The target is Bacterial toxin 24 domain-containing protein.

Target sequence: MEITQTKKGKRHQNRIPDKGEPNTTKWNKPGSTAKKYGKDGWVEKEFNKGHQGDKVPDVEKNDHIHDWKPNPHHPEGRPTRQEGRIPTKPDYKDFNL

Starting binder sequence: MPRYSYDEVSALAQDPERYPGVDEDTLRRLERSRRFFRRMAREMRGESDYRYDTYYNYYDNADYIVRRLRARLRRRARRRRDR

This is the structural model for those sequences.
């Protein structure tokens, strides 16, 4: 199997990590997705602009939020991403929108 | 053999102690879900960061549950040998 990293140093395209700087918000490069990190650095809330496509769930066709629920059962404490929901006014405030 | 859906895997990942009698069939179904989510994540790499992140999270939840349940089943098998 492959020993070295890929030829060009494989990277995920504008991916926002699930763990980041505590108490900050990070936007992807296109400005279409943001993750809000809690005090432990794990993502707590995710904002997305609507996606297009026949197989996109209805709630995800417009602005939507994914909550990330803490999961102490996970060996690393990695949270579980919930299904999308319609943003509230406080949600928009959280992302300075 | 049917896979578990994302919602089913997510629910199991959030409350692994709530499993009604886990058995080999449950483990096999979760392993199928894990393989499917990993494949989907690989296909989305370079295509959609959003969908890659989605399927990677699904894969990670499935993987951690598979590992937890496999260990539980191994413990049960050892206890049964003492009969």

Every structure and binding outcome described here is computed, not measured.

## Variant 1

Binder Asp60 hydrogen-bonds to target His74 and forms a salt bridge with Arg78, while binder Tyr64 rests against target His73, His74 and Pro75. What do Asp60 to Lys and Tyr64 to Met do?

Result: Predicted affinity increases, making this the parent, the design that receives subsequent replacements. Lys60 lies against target Arg78, Met64 keeps the histidine contacts, and binder Asn61 gains a hydrogen bond to target His74. That bond may help offset the lost salt bridge, but neither replacement can be credited alone.

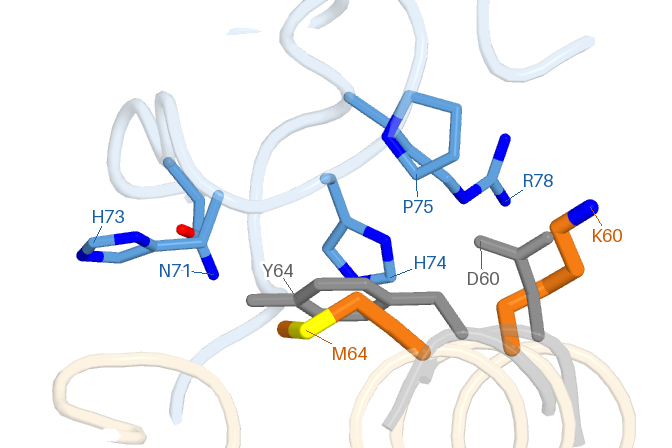
Tyr64 to Met and Asp60 to Lys near target His73, His74 and Arg78, with old side chains gray, new ones orange and target residues blue. In every panel, a dashed line is a polar contact in that particular model; some don't hold up in repeat predictions, and the text doesn't count them.

## Variant 2

Binder Gln14 contacts target Lys69 and the Pro70 backbone; binder Asp53 forms salt bridges with target Arg15 and Lys35. How do Gln14 to Gly and Asp53 to Glu fare?

Result: The variant scores far below the parent, with no reliable binding pose. Glycine may loosen the first helix, or the longer glutamate may misplace its charge.

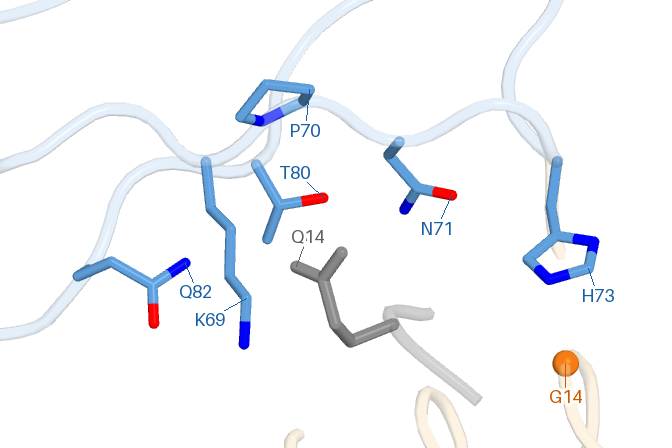
Gln14 to Gly, overlaid on the parent's pose, near target Lys69 and Pro70.

## Variant 3

Binder Tyr50 touches target Asn48 and His51 and hydrogen-bonds to Glu60; binder Asn61 bonds to target His74. What follows from Tyr50 to Gln and Asn61 to Met?

Result: Predicted affinity decreases sharply, and the binder's placement becomes uncertain. Losing the ring or either hydrogen bond could be responsible.

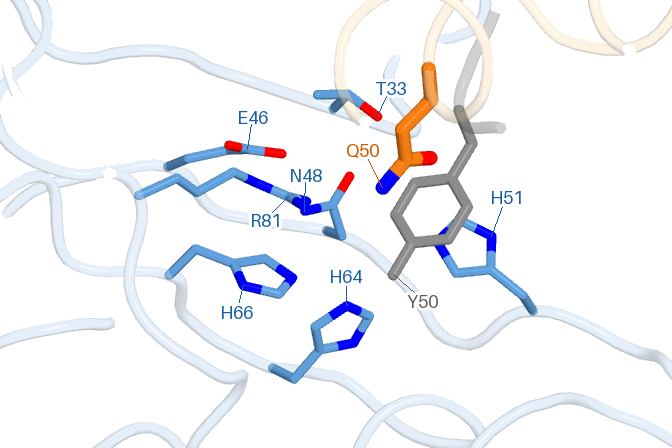
Tyr50 to Gln, overlaid on the parent's pose, near target Asn48 and His51.

## Variant 4

Binder Tyr6 lacks a steady partner, while Asp53 pairs with target Arg15 and Lys35, and binder Met64 meets target His73 and His74. What about Tyr6 to Pro, Asp53 to Ser and Met64 to Tyr?

Result: This variant is far inferior by the score and has no dependable pose. The starting design accommodates Tyr64, so the helix-breaking proline or lost salt bridges seem likelier causes.

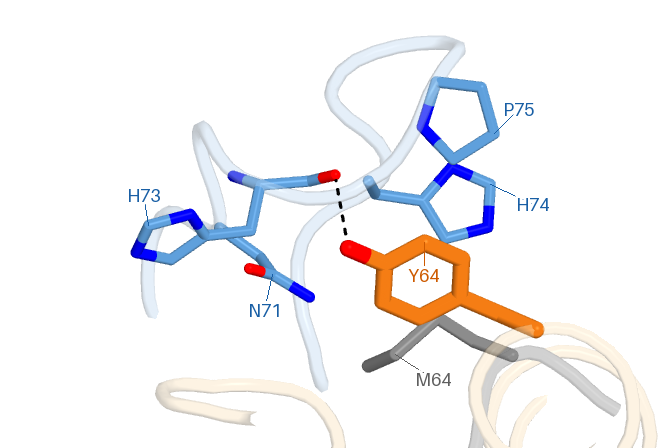
Met64 to Tyr near target His73 and His74.

## Variant 5

In a binder loop, Arg45 has no consistent contact and the Glu47 backbone hydrogen-bonds to target Arg11. What if Arg45 to Glu and Glu47 to Asp accompany Met64 to Arg, beside the target histidines?

Result: It scores far below the parent, with its position unresolved. A charge at 64 may suit the histidine patch poorly, though the loop replacements could also matter.

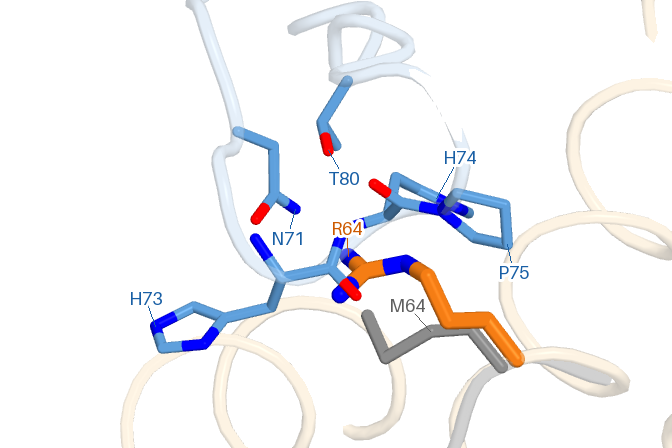
Met64 to Arg, overlaid on the parent's pose, near target His73 and His74.

## Variant 6

Binder Asp49 hydrogen-bonds to target His12 and the Arg15 backbone, binder Asn57 meets target Trp68, and binder Arg68 grazes target His73. How do Asp49 to Glu, Asn57 to Gly and Arg68 to Glu perform?

Result: Predicted affinity decreases greatly, and no clear pose emerges. Among other possibilities, glycine may cost both packing and helix stability.

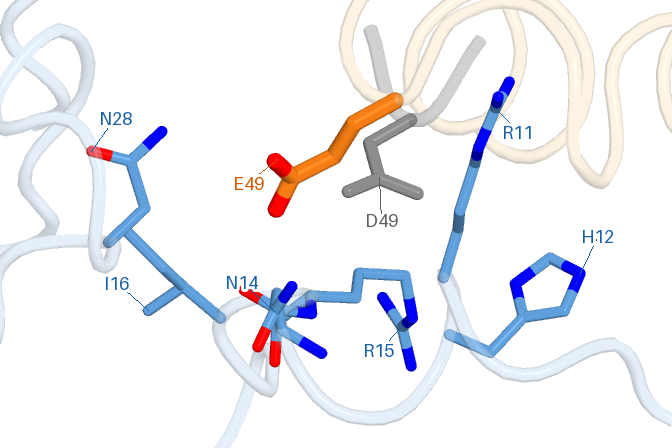
Asp49 to Glu near target His12 and Arg15.

## Variant 7

Binder Tyr50 hydrogen-bonds to target Glu60, beside Asn48 and His51. Does Tyr50 to Phe matter?

Result: The variant is inferior by the score and cannot be placed confidently. Only the hydroxyl is removed, suggesting that its hydrogen bond helps anchor the binder.

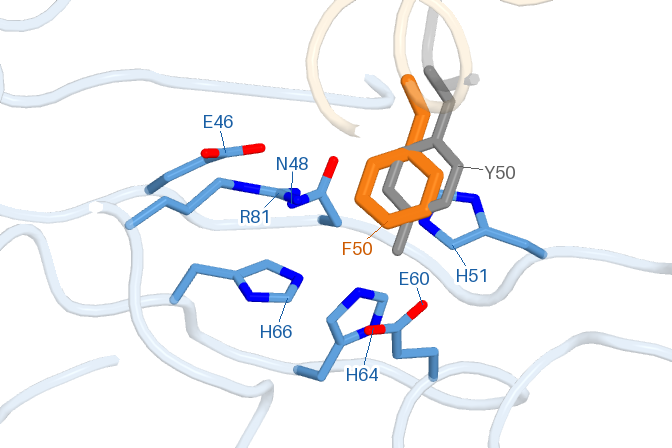
Tyr50 to Phe near target His51 and Glu60.

## Variant 8

Binder Arg45 has no regular partner, and Tyr52 leans on target Arg15. What comes of Arg45 to Asn and Tyr52 to Lys?

Result: Predicted affinity is essentially unchanged, and the parent stays. Neither new residue holds a contact, but binder Tyr56 now meets target Arg15, perhaps compensating.

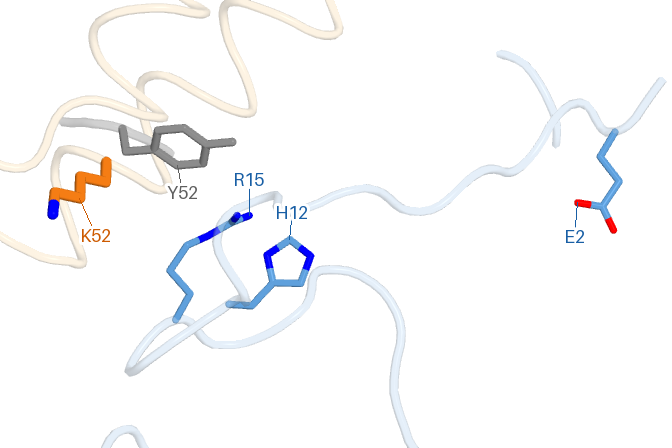
Tyr52 to Lys near target His12 and Arg15.

## Variant 9

Binder Ser10 brushes target Thr80 and Arg81, while binder Tyr52 and Lys60 touch target Arg15 and Arg78, respectively. How do Ser10 to Ala, Tyr52 to Trp and Lys60 to Arg fare?

Result: The variant scores below the parent, without a trustworthy pose. The larger side chains may fit poorly beside the target arginines.

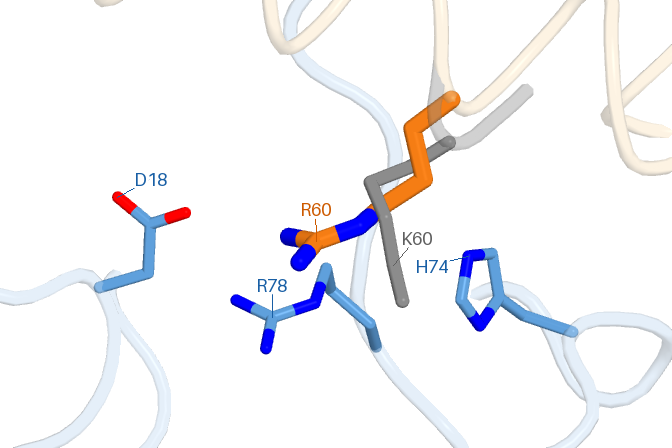
Lys60 to Arg near target His74 and Arg78.

## Variant 10

Binder Tyr56 skims target Arg15, Asp18 and Arg78; binder Asn61 hydrogen-bonds to target His74. What do Tyr56 to His and Asn61 to Tyr do?

Result: Predicted affinity decreases steeply, leaving the pose in doubt. As in variant 3, a larger residue displaces Asn61, which may matter, though neither variant isolates it.

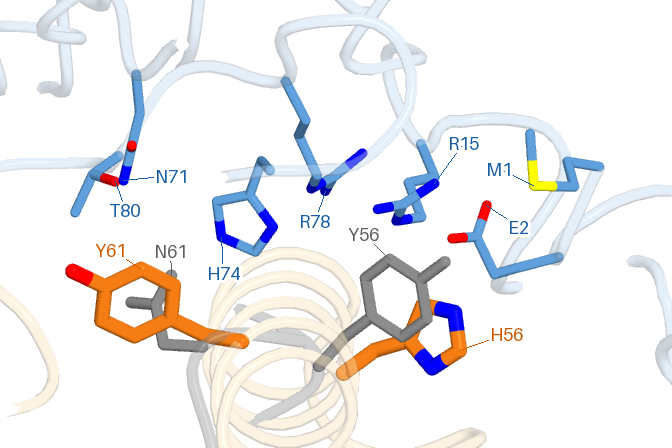
Asn61 to Tyr and Tyr56 to His, overlaid on the parent's pose, near target Arg15, His74 and Arg78.

## Variant 11

Binder Asp7 sits near the like-charged target Glu83, binder Gln14 contacts target Lys69 and Pro70, and binder Arg68 grazes target His73. What follows from Asp7 to Arg, Gln14 to Asn and Arg68 to Tyr?

Result: The variant is superior by the score and becomes the parent. Arg7 forms a salt bridge with target Glu83, Asn14 hydrogen-bonds to target Gln82, and Tyr68 rests on target His73, although binder Asp53 loses target Lys35. Turning repulsion into attraction plausibly helps, but the contributions cannot be separated.

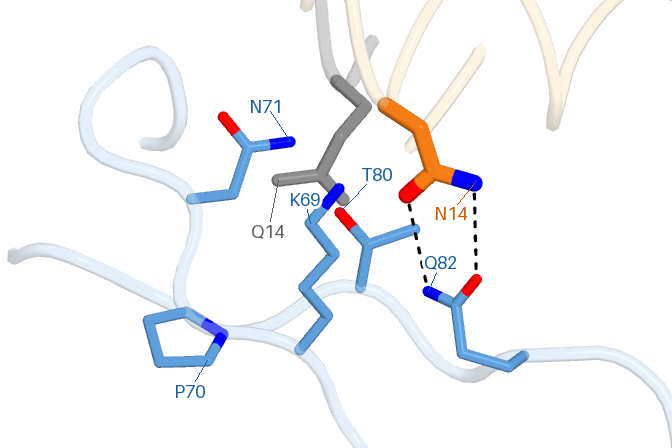
Gln14 to Asn near target Lys69 and Gln82.

## Variant 12

Binder Met64 lies against target His73 and His74. What does Met64 to Phe do?

Result: Predicted affinity increases, and the replacement is carried forward. Phe64 contacts target Asn71 as well as the histidines, although binder Ala13 loses its backbone bond to that asparagine. A rigid, nonpolar ring probably covers this patch more fully.

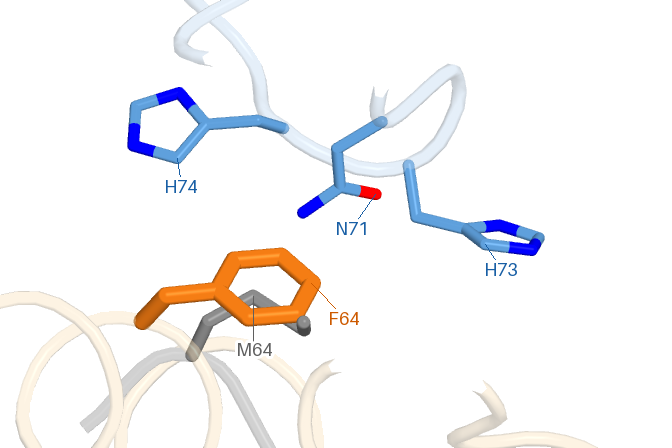
Met64 to Phe near target Asn71, His73 and His74.

## Variant 13

Pro16, in a binder loop, touches target His73. How does Pro16 to Asn fare?

Result: It scores far below the parent, with no convincing placement. Proline likely supplies both a packing surface and a constrained loop shape that asparagine cannot.

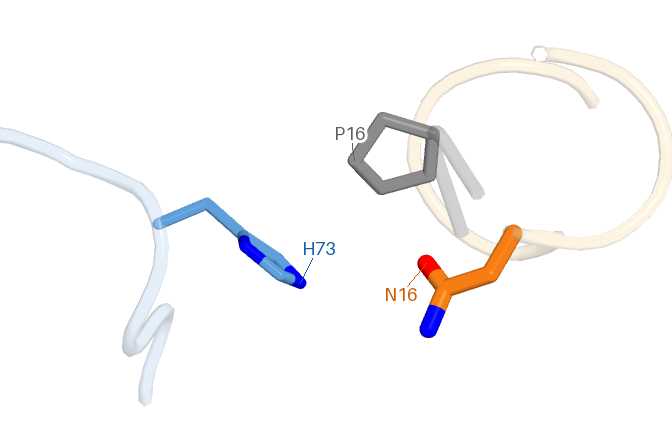
Pro16 to Asn, overlaid on the parent's pose, near target His73.

## Variant 14

Ser10, in the binder's first helix, has no persistent target contact in this parent. What happens with Ser10 to Ile?

Result: Predicted affinity increases greatly, giving a new parent. Ile10 only brushes target Arg81, Gln82 and Glu83, while binder Tyr6 gains contact with target Glu83. Isoleucine may help seat the helix, but these light contacts do not explain so large a gain.

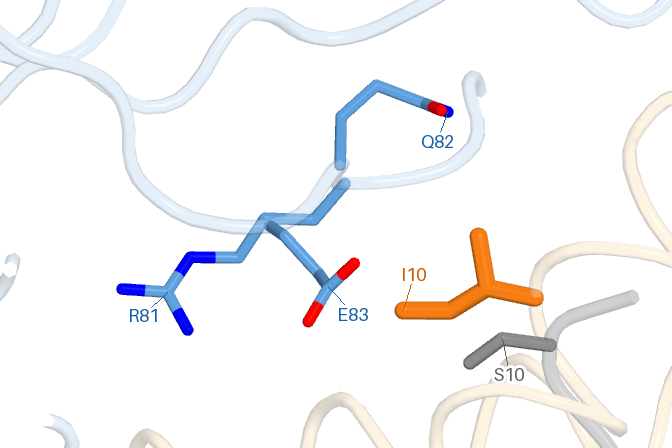
Ser10 to Ile near target Arg81, Gln82 and Glu83.

## Variant 15

Binder Lys60 lies against target Arg78, with their positive charges close together. What does Lys60 to Ile do?

Result: The variant is inferior by the score. Ile60 only skims target His74 and Arg78, and binder Asn57 loses its hydrogen bond to that arginine. Lysine's reach may be worth more than its repulsion costs.

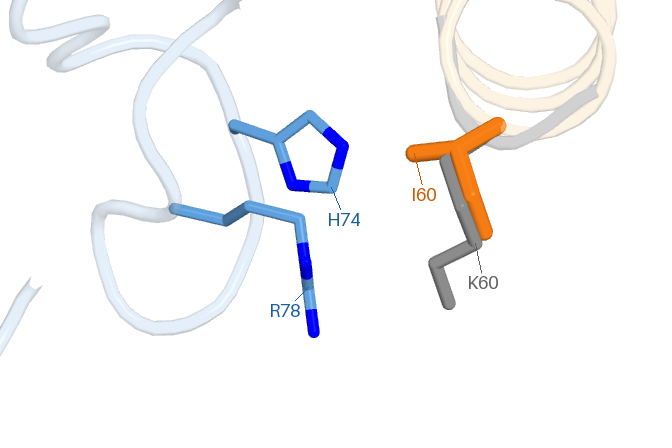
Lys60 to Ile near target His74 and Arg78.

## Variant 16

Binder Arg45 and Arg51 lightly touch target Arg11 and Lys55, respectively. What comes of Arg45 to Glu and Arg51 to Leu?

Result: The variant scores about level with the parent and is not kept. Glu45 meets target His12 and Leu51 grazes target Val56, apparently exchanging contacts of similar worth.

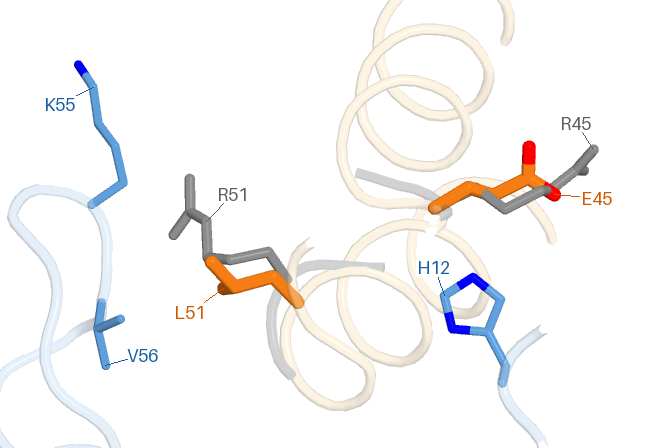
Arg45 to Glu and Arg51 to Leu near target His12, Lys55 and Val56.

## Variant 17

Binder loop residues Arg18 and Pro20 lack stable target contacts, and Arg51 brushes target Lys55. How do Arg18 to Lys, Pro20 to Lys and Arg51 to Leu perform?

Result: Predicted affinity holds roughly steady, so the parent stays. Neither lysine engages the target, and Leu51 again just reaches target Val56, suggesting these positions are peripheral.

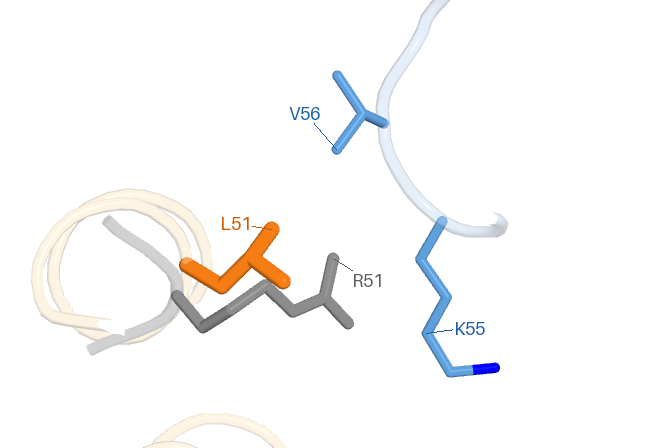
Arg51 to Leu near target Lys55 and Val56.

## What the predictions favor

Variant 14 is the best overall and scores far above the start. It carries Arg7, Ile10, Asn14, Lys60, Phe64 and Tyr68.

Final binder sequence: MPRYSYREVIALANDPERYPGVDEDTLRRLERSRRFFRRMAREMRGESDYRYDTYYNYYKNADFIVRYLRARLRRRARRRRDR

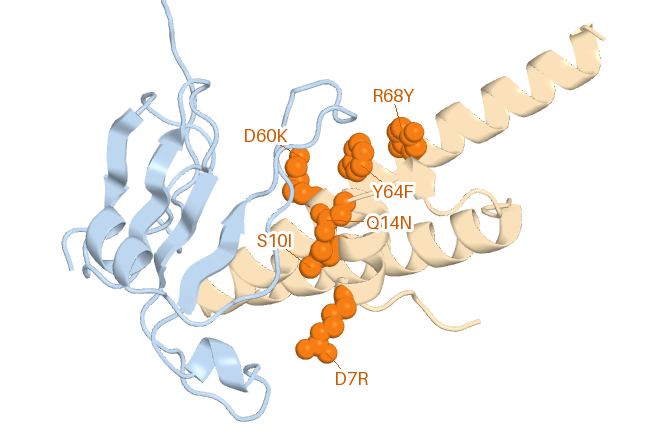
The final complex, with the target pale blue, the binder pale orange and side chains that differ from the start as orange spheres.

Along target Arg81 to Glu83, the predictions favor nonpolar Ile10 on the binder, with positive Arg7 and hydrogen-bonding Asn14 supported only as part of a group. Around target His73, they favor the binder's rings: Pro16, Phe64 and, less certainly, Tyr68. Binder position 50 does best with a tyrosine hydroxyl for target Glu60, and position 60 prefers lysine to isoleucine beside target Arg78.

The modelled interface also rests on binder Asp49 and Asp53 at target Arg15, and on binder Asn57 at target Trp68, Arg78 and Arg81, though none is tested alone. Binder positions 18, 20, 45, 51 and 52 tolerate at least some change.

The predictions argue most directly against Asn16, Phe50 and Ile60 in the binder. Combined replacements also suggest avoiding glycine or proline within its helices, a positive charge at 64 and bulky substitutes for Asn61.